# Reading a nanobody interface with a bacterial CPCC domain

The starting design was a 117-residue nanobody directed at a bacterial cysteine-rich CPCC domain-containing protein.

Target: MPLHQCPCCDYFSLPTRGEYDICNVCFWEDNGIDVDEPDEYSGPNHMTLREGRQNFLQVGACHPNSVKHVMHVDDRLWLRYRGRTLKT

Starting nanobody: QVQLQESGGGLVQAGGSLRLSCKASGITVSDYYMTWYRQAPGKERELVALISRHGKIRTVDSVKGRFTISRDNVQNTVYLEMNNLKPEDTAVYYCNAFQTGTDDDYWGQGTQVTVSS

Modelled complex:
């Protein structure tokens, strides 16, 4: 089954979109918000996608308290990645 | 006041089964990621299984197919059903509740599981 791109970390890590799956790379819980809605509040994550993406760049997870739950950096090398930019 | 109370640990023969319980008060378990961790002597605490607010489950590979996390929202309790236990599973098992994006991070006191060969 093909993996879908996580809206928070841009790795292809999700089994589907919008089903509350938890990204193994960054621990983002996917309620369906994507990069075209960067300032919508994500209830499961208690932040906006813009905040989550910033946190991932800074600490490697959608939030500092989730760093202990993400896959090791070496395991990410097996996942497809395609960087995206947010609307301003 | 938030409390997580683990129970159900004990001594069991290899190949046996146990069911751990984590009863919560002061929080509603369905509002949190509920997690089981374990810590063997001389080792770091490690994740065993997690259940999300929406029922999504993550289980570490070493116990996959043997351990099952579940949640009972009526009893406000989380369970870890452990089957085909091995001596390597011997540890103190801790219940944890947390939310992404907040400072909430609650721990129980732990329950000992000892698996004899």
């Amino acid at each position: 089954m093909p993996l879908h791109q996580c809206p928070c970390c841009d790795y292809f890590s999700l089994p589907t979109r919008g089903e509350y799956d938890i990204c193994n790379v960054c621990f983002w819980e996917d309620n369906g918000i994507d990069v075209d809605e960067p300032d919508e509040y994500s209830g499961p994550n208690h932040m906006t996608l813009r905040e989550g993406r910033q946190n991932f760049l800074q600490v490697g997870a959608c939030h500092p308290n989730s760093v202990k739950h993400v896959m090791h950096v070496d395991d990410r090398l097996w996942l497809r990645y395609r960087g995206r930019t947010l609307k301003t | 006041q938030v409390q997580l109370q683990e129970s159900g640990g004990g001594l069991v023969q290899a190949g046996g089964s146990l069911r751990l319980s984590c009863k919560a008060s002061g929080i509603t378990v369905s509002d949190y990621y509920m997690t089981w961790y374990r810590q063997a002597p001389g080792k770091e605490r490690e994740l065993v299984a997690l259940i999300s607010r929406h029922g999504k489950i993550r289980t570490v590979d070493s116990v996959k197919g043997r351990f099952t996390i579940s949640r009972d929202n009526v009893q406000n309790t989380v369970y870890l059903e452990m089957n085909n236990l091995k001596p390597e599973d011997t540890a103190v098992y801790y219940c944890n509740a947390f939310q992404t994006g907040t400072d909430d991070d609650y721990w129980g006191q732990g329950t000992q599981v000892t698996v004899s060969s």

All structures and binding effects described here are computational predictions, with no experimental measurements behind them. Residues are numbered sequentially along each chain, without an antibody numbering scheme.

The binder's CDR1 and CDR2 lay against target strands carrying Tyr20, Asp21, Ile22, Phe27 and Glu29. Its CDR3 reached the target's Asn45, His46 and Asn65, as well as Phe27 and His69, and framework residue Tyr37 also leaned on that histidine. Each mutant was made from the running best and compared with it.

## 1. His54Gly

In the binder's CDR2, His54 packed against target Tyr20 and hydrogen-bonded to Glu29. The His54Gly variant seemed, in the prediction, to bind less strongly than the starting design. No reliable pose emerged. Glycine has no side chain, so both interactions were presumably forfeited.

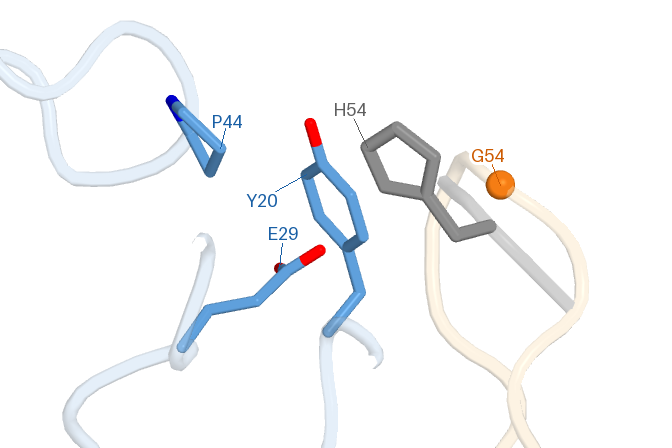
His54Gly near target Tyr20, Glu29 and Pro44, with the old side chain in gray, the new in orange and target residues in blue. Here and below, any dashes link polar atoms that lie close in one sampled model; some don't hold up in repeat predictions, and the text doesn't count them.

## 2. Gly55Leu

The next CDR2 residue, Gly55, had no persistent contact with the target. With Gly55Leu, binding was expected to increase, and this mutant became the running best. Leucine made no lasting contact either, so the interface did not explain the gain; an effect on the loop's shape is possible.

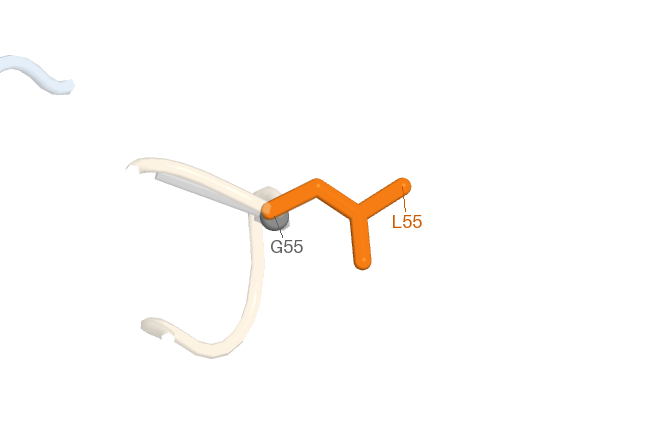
Gly55Leu, with no target residue close enough to be drawn.

## 3. Phe98Pro

Phe98, in the binder's CDR3, rested against target Phe27 and His69. Phe98Pro sent predicted binding sharply down, and the complex could not be modelled confidently. Proline restricts the backbone and lacks an amide hydrogen, which may have distorted the start of CDR3.

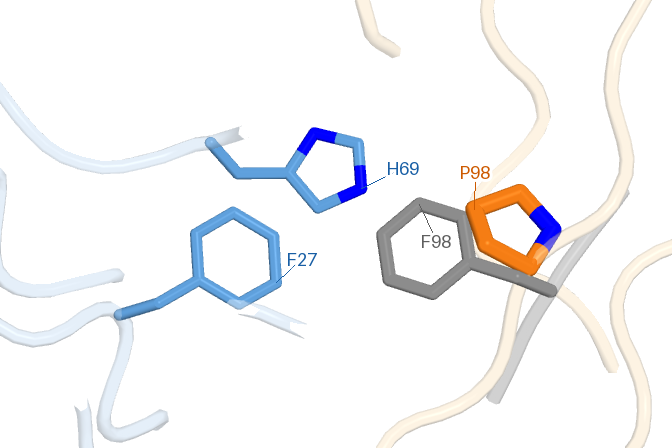
Phe98Pro, laid onto the earlier design's pose, with target Phe27 and His69.

## 4. Lys56Arg

Lys56 in CDR2 packed on target Tyr20 and Asp21, forming a salt bridge with the latter. Lys56Arg, which preserved the positive charge, was predicted to weaken binding. Arginine kept the Asp21 interactions but lost Tyr20, suggesting that lysine's slimmer shape mattered alongside its charge.

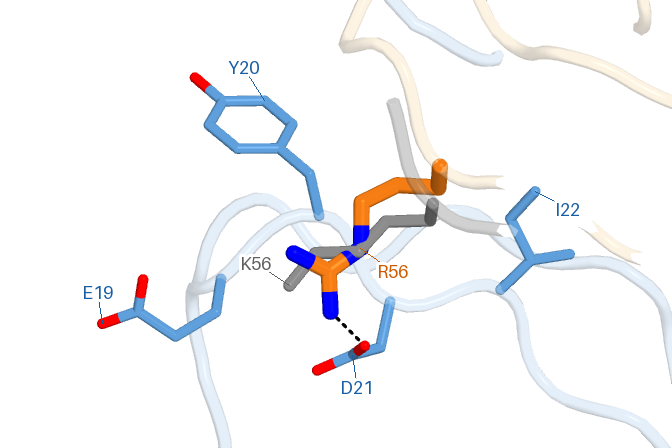
Lys56Arg beside target Glu19, Tyr20, Asp21 and Ile22.

## 5. Thr100Asp

CDR3's Thr100 packed against target Asn45, while its backbone hydrogen-bonded to His46. Bearing Thr100Asp, the binder was predicted to bind much less strongly. Its placement became uncertain. A carboxylate is costly to strip of water and may have been a poor fit for this packing site.

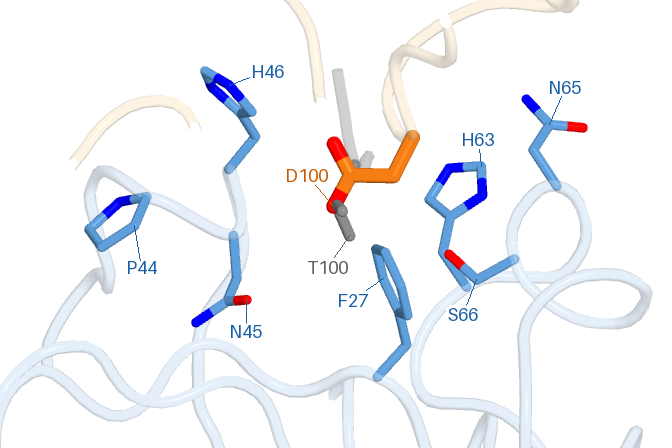
Thr100Asp with target residues including Asn45, His46 and Asn65.

## 6. Phe98Tyr

Phe98Tyr added a hydroxyl to the binder ring that lay on target Phe27 and His69. The computed outcome was a loss of binding. Tyrosine kept both partners, reached target Asn65 and hydrogen-bonded to Ser66. Binder Tyr33, Ser52 and Trp107 gained packing too, while Gln99 lost its backbone hydrogen bond to target Asn65. These contacts did not clearly explain the decline, a reminder that a busier interface need not be a better one.

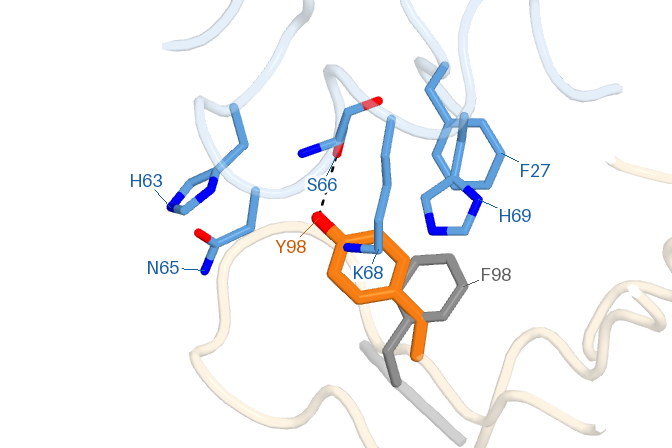
Phe98Tyr among target residues including Phe27, Asn65, Ser66 and His69.

## 7. Ser52Arg

Ser52 in CDR2 only grazed target Ile22 and Glu29. The Ser52Arg variant appeared, by computation, to bind far less strongly than the running best, and it found no convincing pose. Although arginine could in principle pair with Glu29, there was probably too little room for it.

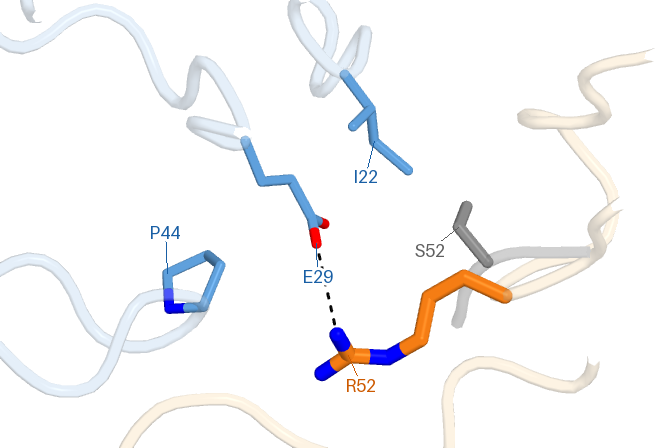
Ser52Arg near target Ile22, Glu29 and Pro44.

## 8. Leu50Ile

Leu50 in CDR2 packed on target Phe27. With Leu50Ile, binding was expected to fall steeply. Isoleucine still touched Phe27, and binder Tyr33, Tyr37 and Ser52 picked up contacts, but Thr102 slipped off target His46. The contacts hardly accounted for so large a drop. Isoleucine branches closer to the backbone than leucine and may have shifted how the surfaces met.

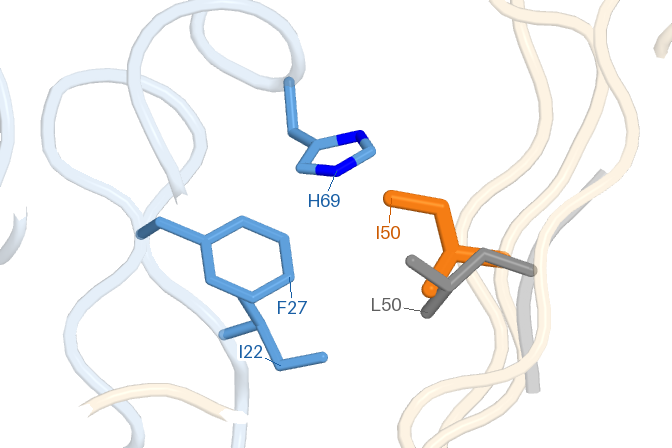
Leu50Ile with target Ile22, Phe27 and His69.

## 9. Tyr33Trp

CDR1's Tyr33 packed on target Ile22 and Phe27 and hydrogen-bonded to Glu29. For Tyr33Trp, predicted binding was far down. Tryptophan retained these partners, but its neighbors rearranged. Binder Leu50 reached Ile22, Lys56 traded Tyr20 packing for packing and a salt bridge with Glu19, and Arg58 lost its hydrogen bond to the target's His69 backbone. The larger ring probably pushed CDR2 out of its preferred fit.

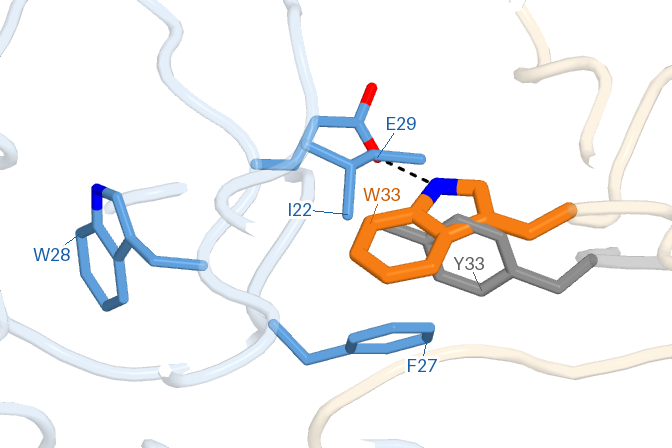
Tyr33Trp against target Ile22, Phe27, Trp28 and Glu29.

## 10. Thr100Ser

Thr100Ser removed a methyl group from the CDR3 residue that touched target Asn45 and His46. The change was predicted to weaken binding. The backbone hydrogen bond to His46 survived and binder Tyr33 gained packing on Glu29, but the Asn45 contact disappeared. Threonine's methyl probably supplied useful packing there.

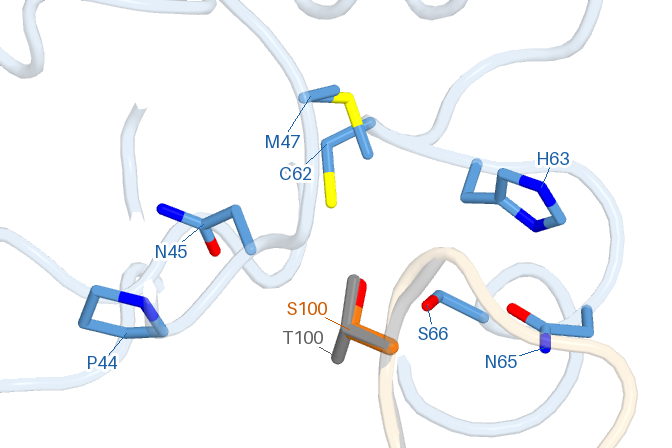
Thr100Ser with target residues including Pro44, Asn45 and Asn65.

## 11. Arg58Ser

In the running best, CDR2's Arg58 lay on target Phe27 and hydrogen-bonded to Asn24 and the backbones of Cys23 and His69. Carrying Arg58Ser, the binder was expected to bind far more weakly. Serine held no steady contact, though binder Arg53 gained a hydrogen bond to the target's Pro44 backbone. Serine was apparently too short to link these separate stretches of the target.

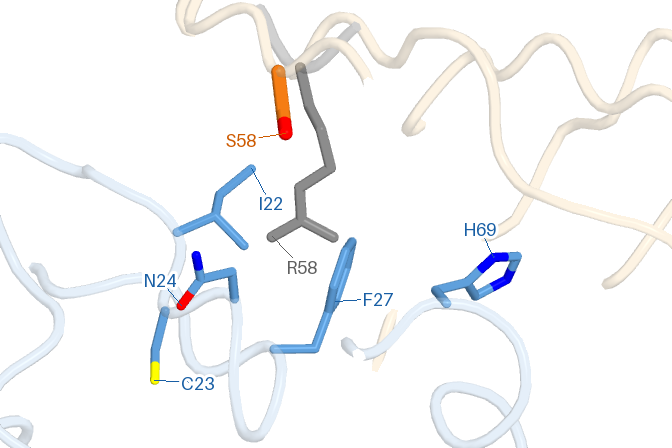
Arg58Ser facing target Ile22, Cys23, Asn24, Phe27 and His69.

## 12. Arg58Phe

Arg58Phe put an aromatic ring in place of the same binder arginine, with its Phe27 packing and hydrogen bonds to the target. The predicted outcome was a large loss of binding, with no dependable pose. Phenylalanine offers bulk but no side-chain donors, suggesting that this site needed hydrogen bonding as well as reach.

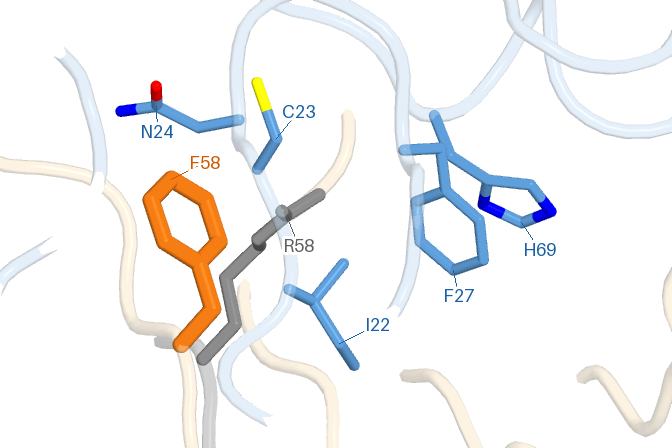
Arg58Phe facing target Ile22, Cys23, Asn24, Phe27 and His69.

## 13. Ser52Asn

Ser52Asn placed a somewhat larger polar group where the binder's serine brushed target Ile22 and Glu29. The variant seemed, in the model, to bind much less strongly than the running best. Its pose was unresolved, perhaps because even a modest enlargement crowded this spot.

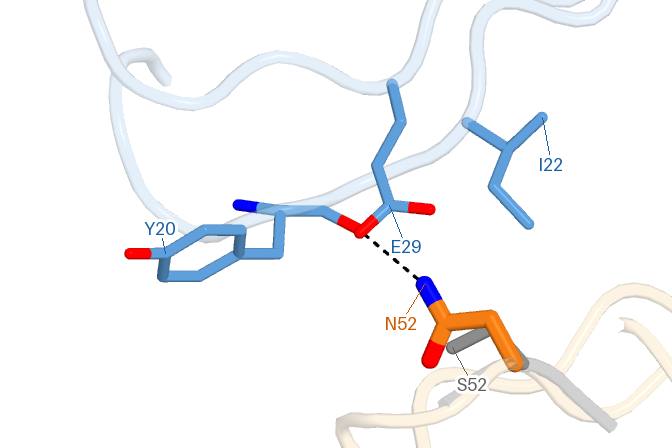
Ser52Asn near target Tyr20, Ile22 and Glu29.

## 14. Arg53Pro

Arg53 in CDR2 made only glancing contact with target Gly43, Pro44 and His46. Once Arg53Pro was introduced, binding was expected to increase, and the change joined Gly55Leu in the running best. Proline merely skimmed target Glu29, so direct contact explained little. It may instead have stiffened the loop in a shape that presented binder His54 and Lys56 well.

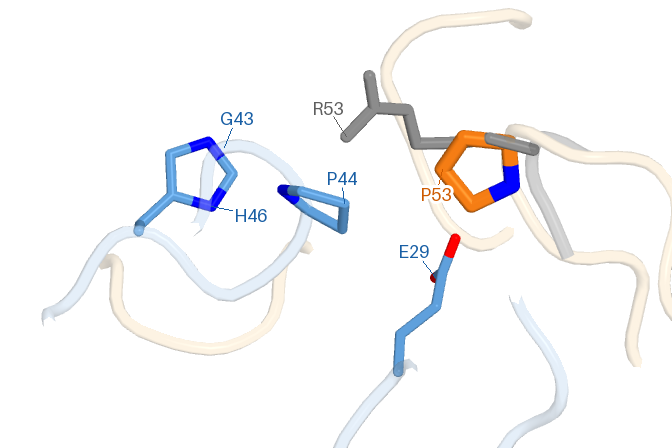
Arg53Pro with target Glu29, Gly43, Pro44 and His46.

## 15. Ser52Tyr

Ser52Tyr brought a ring to the binder position lightly touching target Ile22 and Glu29. Predicted binding dropped sharply, and no trustworthy pose was found. Tyrosine has a hydroxyl, as serine does, but its bulk probably kept the surfaces apart.

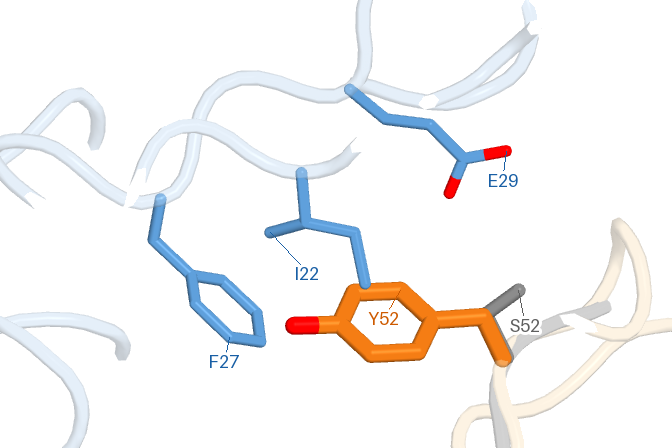
Ser52Tyr, laid onto the earlier design's pose, with target Ile22, Phe27 and Glu29.

## 16. Leu50Thr

Leu50Thr set a smaller, polar residue where the binder's leucine met target Phe27. The change was predicted to weaken binding greatly and left the docking uncertain. Threonine branches near the backbone, like isoleucine, and also offers less nonpolar surface. Together, the mutants suggested that leucine's particular shape suited Phe27.

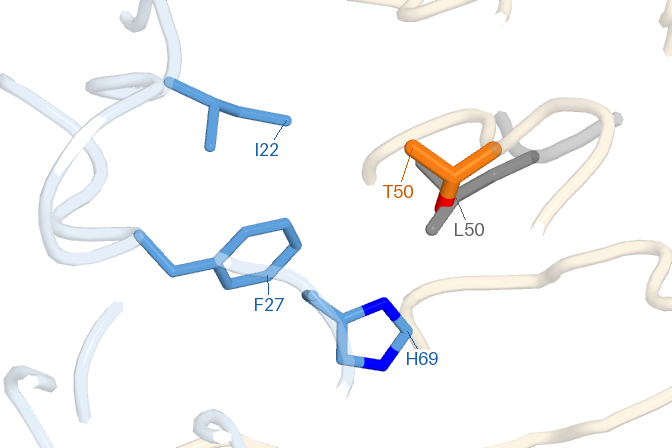
Leu50Thr with target Ile22, Phe27 and His69.

## 17. Ser52Met

Ser52Met tested a flexible, nonpolar side chain at the binder's faint contact with target Ile22 and Glu29. With this change, the binder was predicted to bind far less strongly, and it could not be placed with confidence. Charged, polar, aromatic and aliphatic replacements had now fared alike, pointing to size as the likely problem.

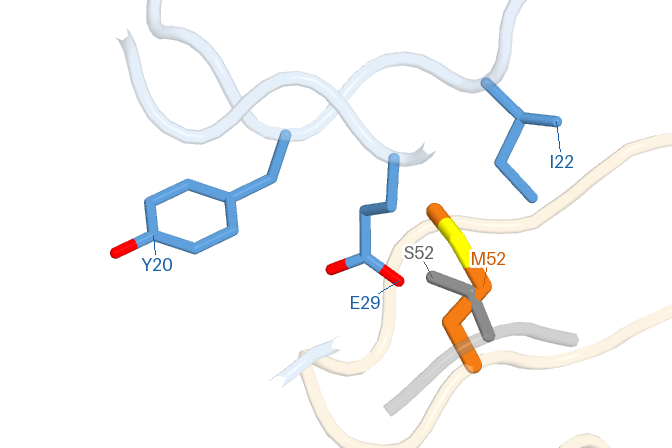
Ser52Met near target Tyr20, Ile22 and Glu29.

## 18. Phe98Glu

Phe98Glu replaced the CDR3 ring lying on target Phe27 and His69 with an acidic side chain. The predicted outcome was a gain in binding, and the change was kept. Glutamate gave up the ring's packing but formed a salt bridge with target Lys68 and a hydrogen bond to His69. Charge pairing probably suited this site better than aromatic contact. Binder Gln99 lost its backbone hydrogen bond to target Asn65, as with Phe98Tyr, so that loss alone was unlikely to have decided either result.

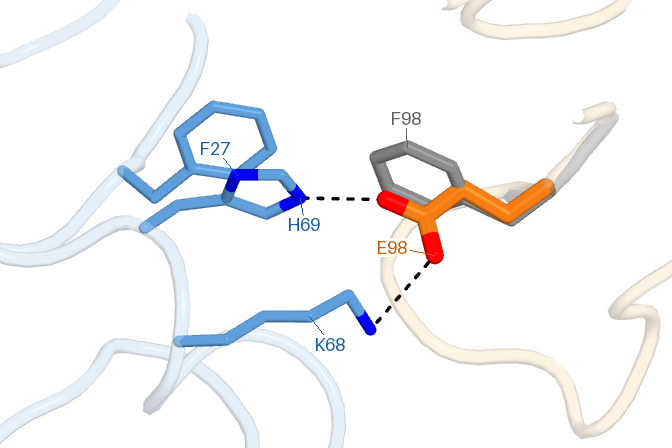
Phe98Glu with target Phe27, Lys68 and His69.

## The final design and what the target wants

The best design overall, Arg53Pro/Gly55Leu/Phe98Glu, had a confidently modelled interface and was predicted to bind far better than the start.

Final nanobody: QVQLQESGGGLVQAGGSLRLSCKASGITVSDYYMTWYRQAPGKERELVALISPHLKIRTVDSVKGRFTISRDNVQNTVYLEMNNLKPEDTAVYYCNAEQTGTDDDYWGQGTQVTVSS

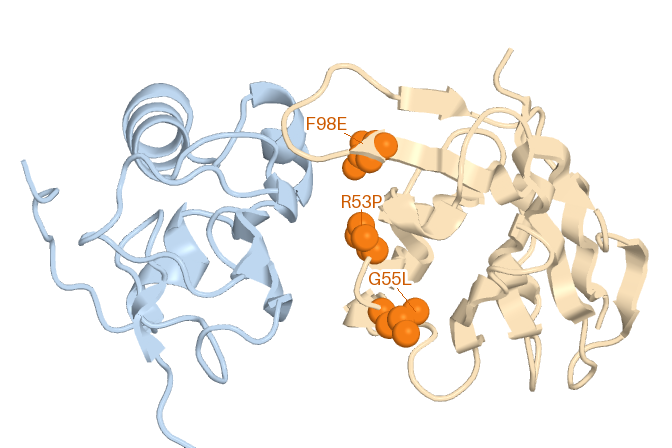
The final complex, with the target in pale blue, the binder in pale orange and side chains that differ from the start as orange spheres.

Around target Phe27, the predictions favor closely fitted binder side chains: tyrosine at 33, leucine at 50, and arginine at 58, whose long donor side chain also reaches Asn24 and nearby backbone. Along the target's acidic strands, they favor binder histidine at 54 for Tyr20 and Glu29, and lysine at 56 for Asp21. In CDR3, they favor glutamate at 98 to meet target Lys68 and His69, and threonine at 100 to pack on Asn45. Binder Gln99 and Thr102 also contact target His46, but were never varied. Proline at 53 and leucine at 55 are preferred despite little or no contact, possibly because they shape CDR2.

The predictions argue against enlarging binder Ser52, putting proline at 98 or aspartate at 100, and removing the hydrogen-bonding side chains at 54 and 58. They also caution against seemingly conservative swaps at 33, 50, 56 and 100, where similar chemistry appeared to be no substitute for the original shape.